The target was a PIN-like domain-containing protein from Pseudomonadota.

Target sequence: MKTQVILVDWENVQPELLPALDLEGTKLLVFIGPHQTKLPFPLVEAVQKLGERAQYVKVSKQGKDALDMHIAFHVGRLSVQMADVYFHIIAKDTDYDPLITHLKDQKIGAAKWPDLASIPVLKRASAKTLKEQIEATKEWLHERKVNRPKTLKTLTNSLKTSAFAGRLTDEEIGALLEGLKDRQLIVIQGQKIEYPGELNT

Starting minibinder sequence: SRLERMMEEFYERLRSGEAKDPEDAFDEFRTEAYDYIERKNLFLGEVEEELEREWLAVVAEGKRRGERIAREVKRRS

All complexes described here were modeled, and the binding outcomes are predictions, not measurements.

The first candidate carried L42F, and in the predictions it honestly looked like a wash. In the loop following the binder's second helix, L42 rested against target V121, and the phenylalanine kept that contact while also reaching M1. The extra reach brought no evident benefit, so the starting design was retained.

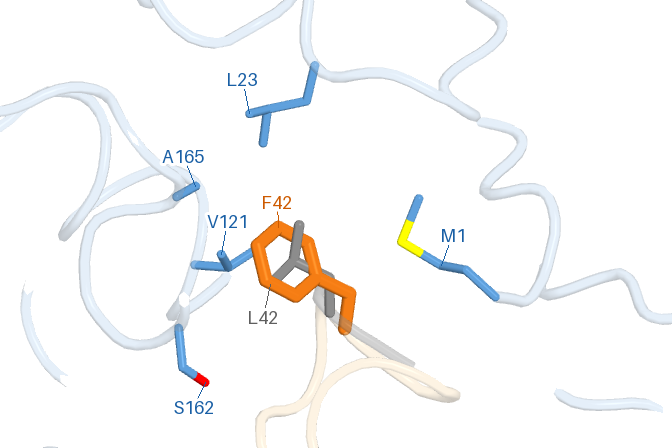
L42F near target M1, L23, V121 and S162, with the old side chain in gray, the new one in orange and target residues in blue. The close-ups each come from a single predicted structure, whose polar contacts are dashed; some don't hold up in repeat predictions, and the text doesn't count them.

From what the model said, the next candidate, T31W with F43H, likely weakened binding severely. Binder T31, on helix 2, had touched target P149 and T154, while loop residue F43 had occupied a largely hydrophobic patch including target L23, I119, V121 and L122. The variant could not be placed reliably. Crowding by tryptophan or the polarity of histidine might have been responsible, and neither substitution was kept.

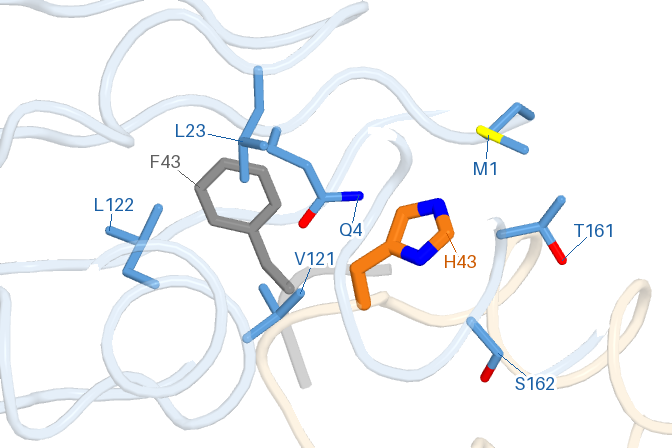
F43H with target Q4, L23, V121 and L122.

In simulations of the complex, the Y34N variant was predicted to bind far less favorably than the starting design and was dropped. The tyrosine on helix 2 had lain against target R144 and N147. With asparagine there was no dependable pose, which suggested that the broad ring supplied packing a short amide could not.

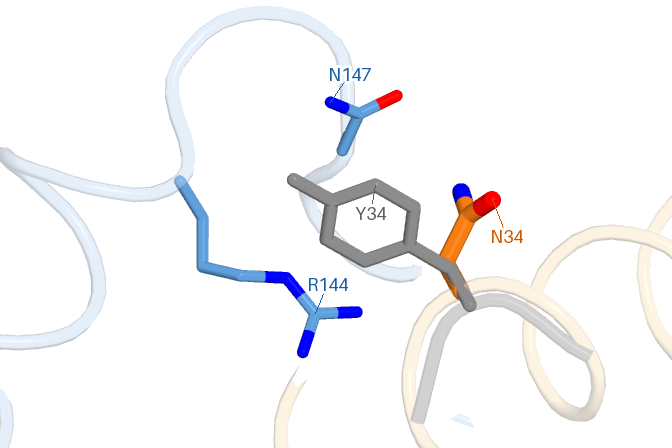
Y34N overlaid on the earlier design's pose, beside target R144 and N147.

The E52M mutant looked like an improvement in the predictions and became the best design so far. Neither glutamate nor methionine at this helix 3 position made a lasting contact with the target, and binder L44 lost its packing against target W113. The contacts did not explain the gain.

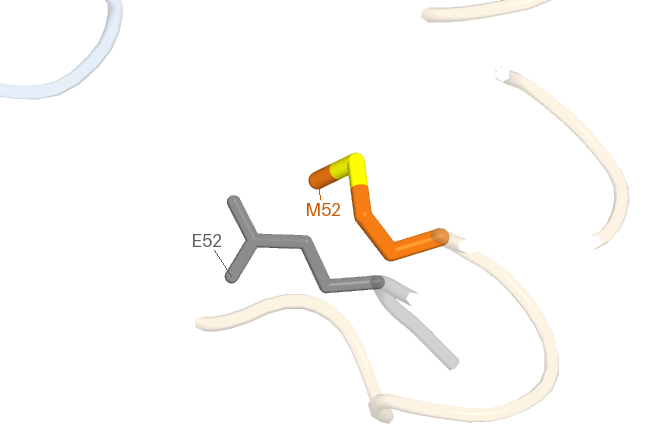
E52M, with no target residue near enough to be drawn.

According to the model, adding N41L and F43S likely diminished binding a great deal, and the pair was rejected. In the binder loop, N41 had only grazed target Q4, whereas F43 had been surrounded by target residues including I6, H88, I119 and L122. No trustworthy pose emerged. Removing the ring from that patch was the more plausible cause, although the substitutions were not tested separately.

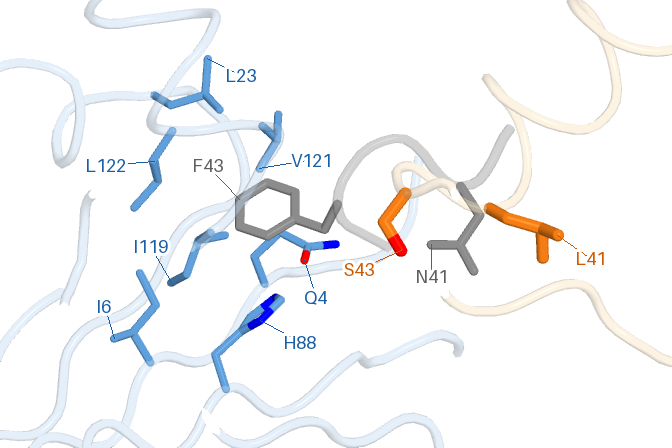
F43S and N41L with target Q4, I6, L23, H88, I119, V121 and L122.

When modeled with the target, the candidate combining R30L and R39L was expected to bind much less favorably than the best design so far and was set aside. On helix 2, R30 had sat near the like-charged target K150, and its replacement made no consistent contact. R39 had brushed target M1, T161 and S162, while L39 leaned on S162 alone. Binder E28 also lost its packing against target K153, and binder F43 lost target L122. Any relief of charge repulsion was apparently outweighed.

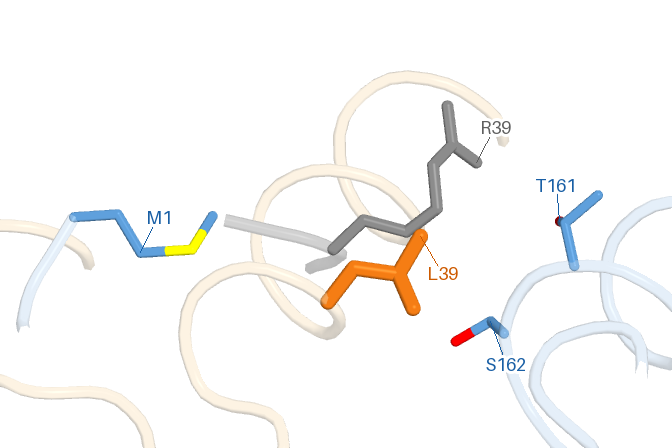
R39L beside target M1, T161 and S162.

Honestly, D27Y with T31D looked like a large step forward in predicted binding, and both helix 2 substitutions were carried on. Y27 lay against target K150, as the aspartate had. D31 preserved the packing against target P149 and T154 and added hydrogen bonds to T154 and the K150 backbone. Elsewhere, binder D21 gained a salt bridge to target K192, and binder R30 no longer sat close to K150. A short carboxylate seemed well suited to accepting hydrogen bonds where this target loop met a helix, though the tyrosine may have shared the credit.

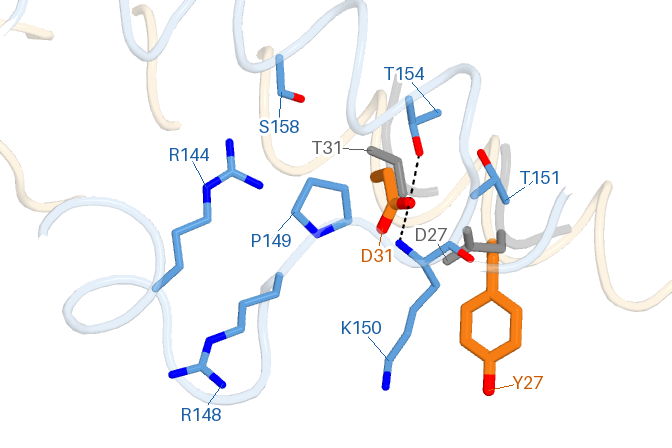
T31D and D27Y with target R148, P149, K150, T151 and T154.

The model indicated that D24W with D31E likely reduced binding sharply, so neither was adopted. On helix 2, W24 exchanged a salt bridge to target K192 for packing against T151, Q191 and K192, while E31 kept the aspartate's hydrogen bonds. Nearby, binder D21 lost its salt bridge to target K192, E28 its contact with target T154, and R30 its hydrogen bond to the target R148 backbone. One or both larger side chains may have pushed the helix out of its fit.

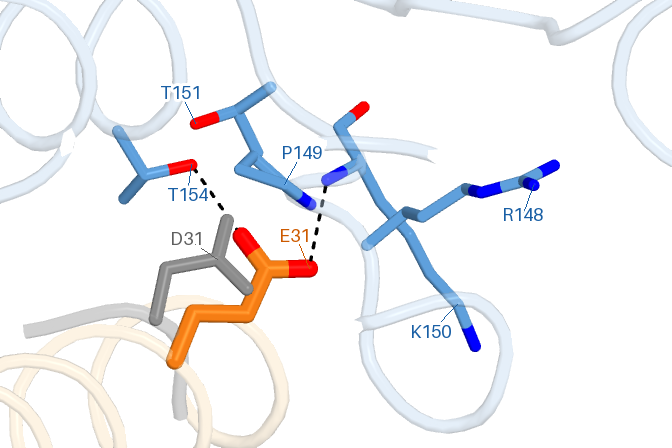
D31E with target R148, P149, K150, T151 and T154.

In the simulated complex, the variant with D24I and G45V was predicted to bind more favorably than the best design so far and took its place. I24 met target T151, Q191 and K192, as tryptophan had, but with less bulk. In the binder loop, G45 had scarcely reached target P120, whereas valine settled against both P120 and E143, and binder L42 picked up target M1. Added packing at one or both sites seemed to outweigh the loss of the salt bridges from binder D24 and D21 to K192.

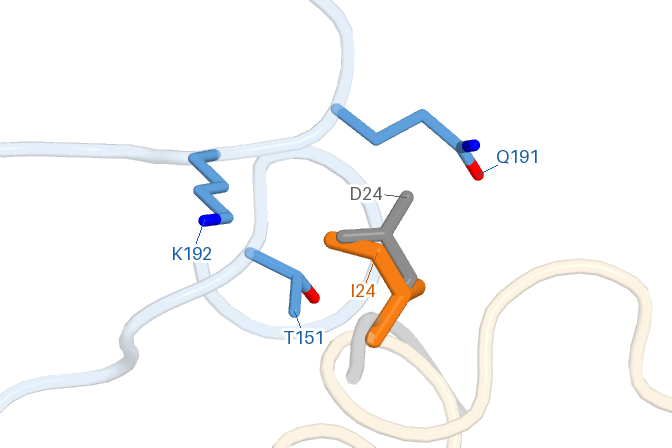
D24I beside target T151, Q191 and K192.

The L42W mutant looked like a step backward in the predictions, and leucine stayed. L42 had touched target M1, V121 and S162. Tryptophan left S162 and spread to Q4, L23, T26 and H88, while binder F43 lost target I6 and binder N41 lost its hydrogen bond to target Q4. The indole probably intruded on space its neighbors were using.

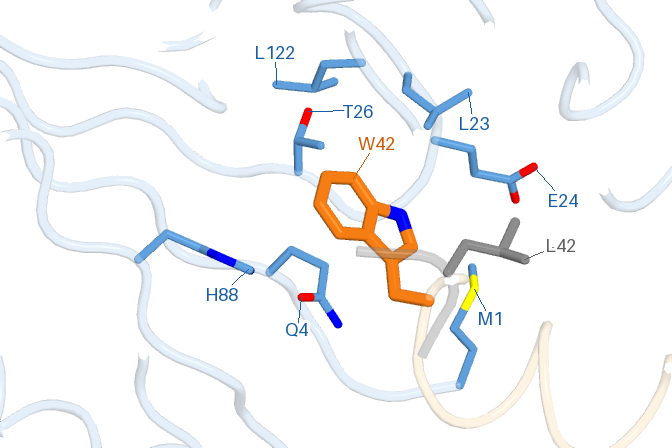
L42W with target M1, Q4, L23, T26 and H88.

From what the model said, D35H with F43Y likely diminished binding, and the candidate was not kept. On helix 2, D35 had hydrogen-bonded to target S158 and S162, whereas histidine rested against S158 and bonded to T161 and S162. Y43 held most of the phenylalanine's contacts, traded target I6 for L23 and added a hydrogen bond to T26. Placing a hydroxyl in this greasy patch may have cost more than the bond repaid, but the histidine could also have contributed.

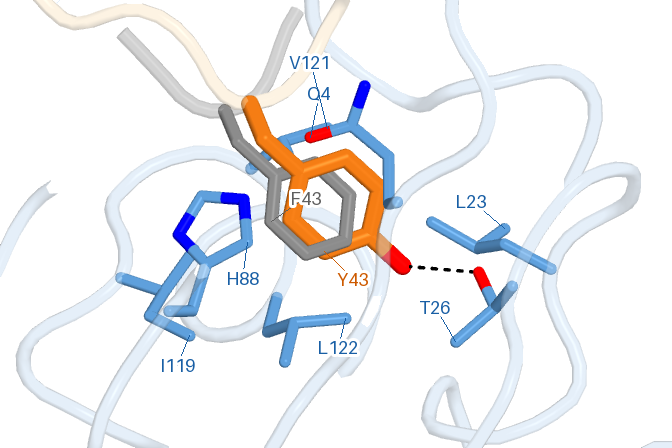
F43Y among target Q4, L23, T26, H88, I119, V121 and L122.

In simulations, the candidate carrying Y34W and L42T was computed to bind far less favorably than the best design so far and was discarded. W34 still touched target N147 but no longer R144. T42 gave up target M1, V121 and S162 for packing and a backbone hydrogen bond with Q4, while binder N41 lost its own bond to Q4. Both positions shed packing, and either could have accounted for the decline.

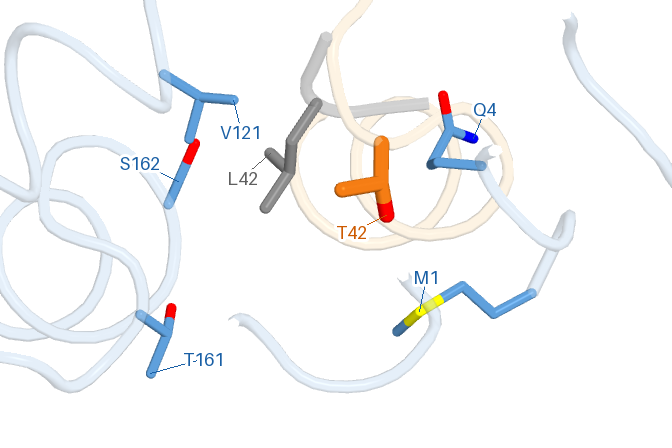
L42T with target M1, Q4, V121, T161 and S162.

Frankly, L44F with E48P looked like a setback for predicted binding, and both loop substitutions were left out. L44 had lain against target Y86, but F44 turned to Q4, H88, I119, V121 and L122, the patch used by binder F43. Proline removed the salt bridge from E48 to target K2, and the backbone hydrogen bond between binder K40 and K2 also disappeared. The loop seemed to have rearranged at the expense of its polar anchors.

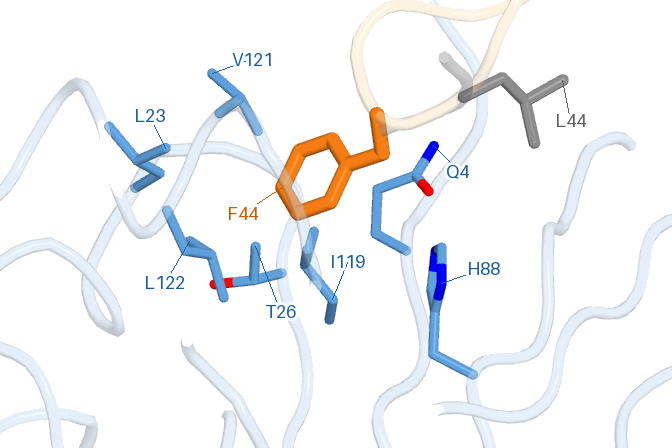
L44F near target Q4, H88, I119, V121 and L122, with the old binder overlaid on the new pose.

By the model's account, R39F likely weakened binding greatly, so arginine remained. Near the end of helix 2, R39 had leaned on target T161, while the phenylalanine went to M1 instead. Hydrogen bonds were lost from binder D35, K40 and N41 to target S162, K2 and Q4, respectively. The ring may have unsettled the junction of helix and loop, and a new salt bridge from D35 to target R144 did not make up for it.

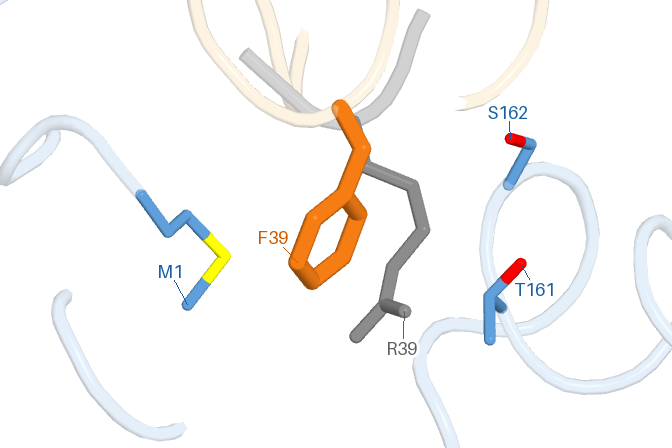
R39F beside target M1, T161 and S162.

In the modeled complex, the variant with I24L and D35L was predicted to bind about as favorably as the best design so far, which stayed unchanged. L24 touched the same target residues as isoleucine. L35 replaced the hydrogen bonds to target S158 and S162 with packing against N157 and S158. Binder D21 and E32 gained salt bridges to target K192 and K153, while binder E28 and L42 each lost some packing, so the changes may have canceled out.

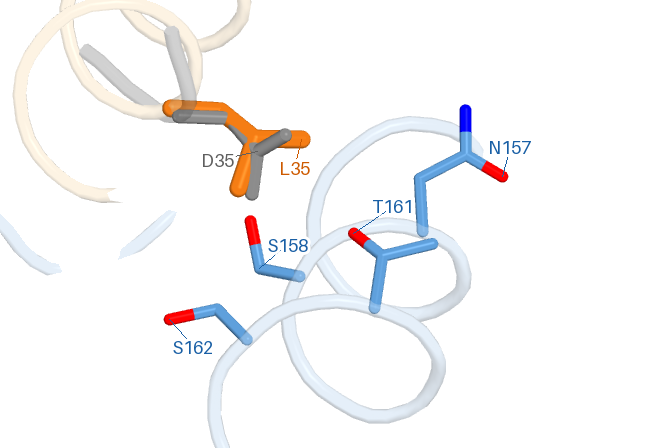
D35L with target N157, S158, T161 and S162.

The best design overall carried D24I, D27Y, T31D, G45V and E52M. Its interface was modeled with confidence, and it was predicted to bind far better than the starting design.

Final sequence: SRLERMMEEFYERLRSGEAKDPEIAFYEFRDEAYDYIERKNLFLVEVEEELMREWLAVVAEGKRRGERIAREVKRRS

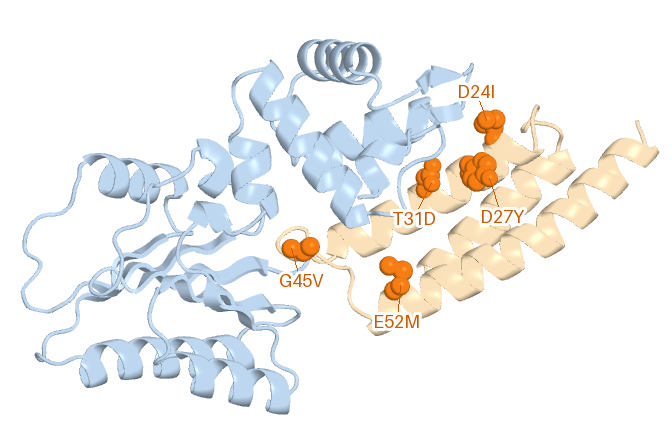
The whole final complex, with the target in pale blue, the binder in pale orange and side chains that differ from the start as orange spheres.

Along binder helix 2, the predictions favored a medium-sized aliphatic residue at 24 against target T151, Q191 and K192, and tyrosine at 27 together with aspartate at 31 against target K150 and T154. They also favored keeping tyrosine at 34 across target R144 and N147, and arginine at 39 beside target T161. Position 35 seemed more permissive, with leucine tolerated alongside I24L. In the binder loop, they favored phenylalanine at 43 in the hydrophobic patch around target I119, V121 and L122, flanked by leucine or phenylalanine at 42, leucine at 44 and valine at 45, with glutamate at 48 pairing with target K2. Methionine at 52 was preferred for no visible reason.

The predictions argued against asparagine at 34, phenylalanine at 39 and tryptophan at 42. Every candidate that replaced F43, put a longer side chain than aspartate at 31 or altered L44 and E48 also fared worse, though those substitutions always came in pairs. Overall, the modeled target rewarded modest additions of packing and hydrogen bonding more than bulky side chains that disturbed their neighbors' contacts.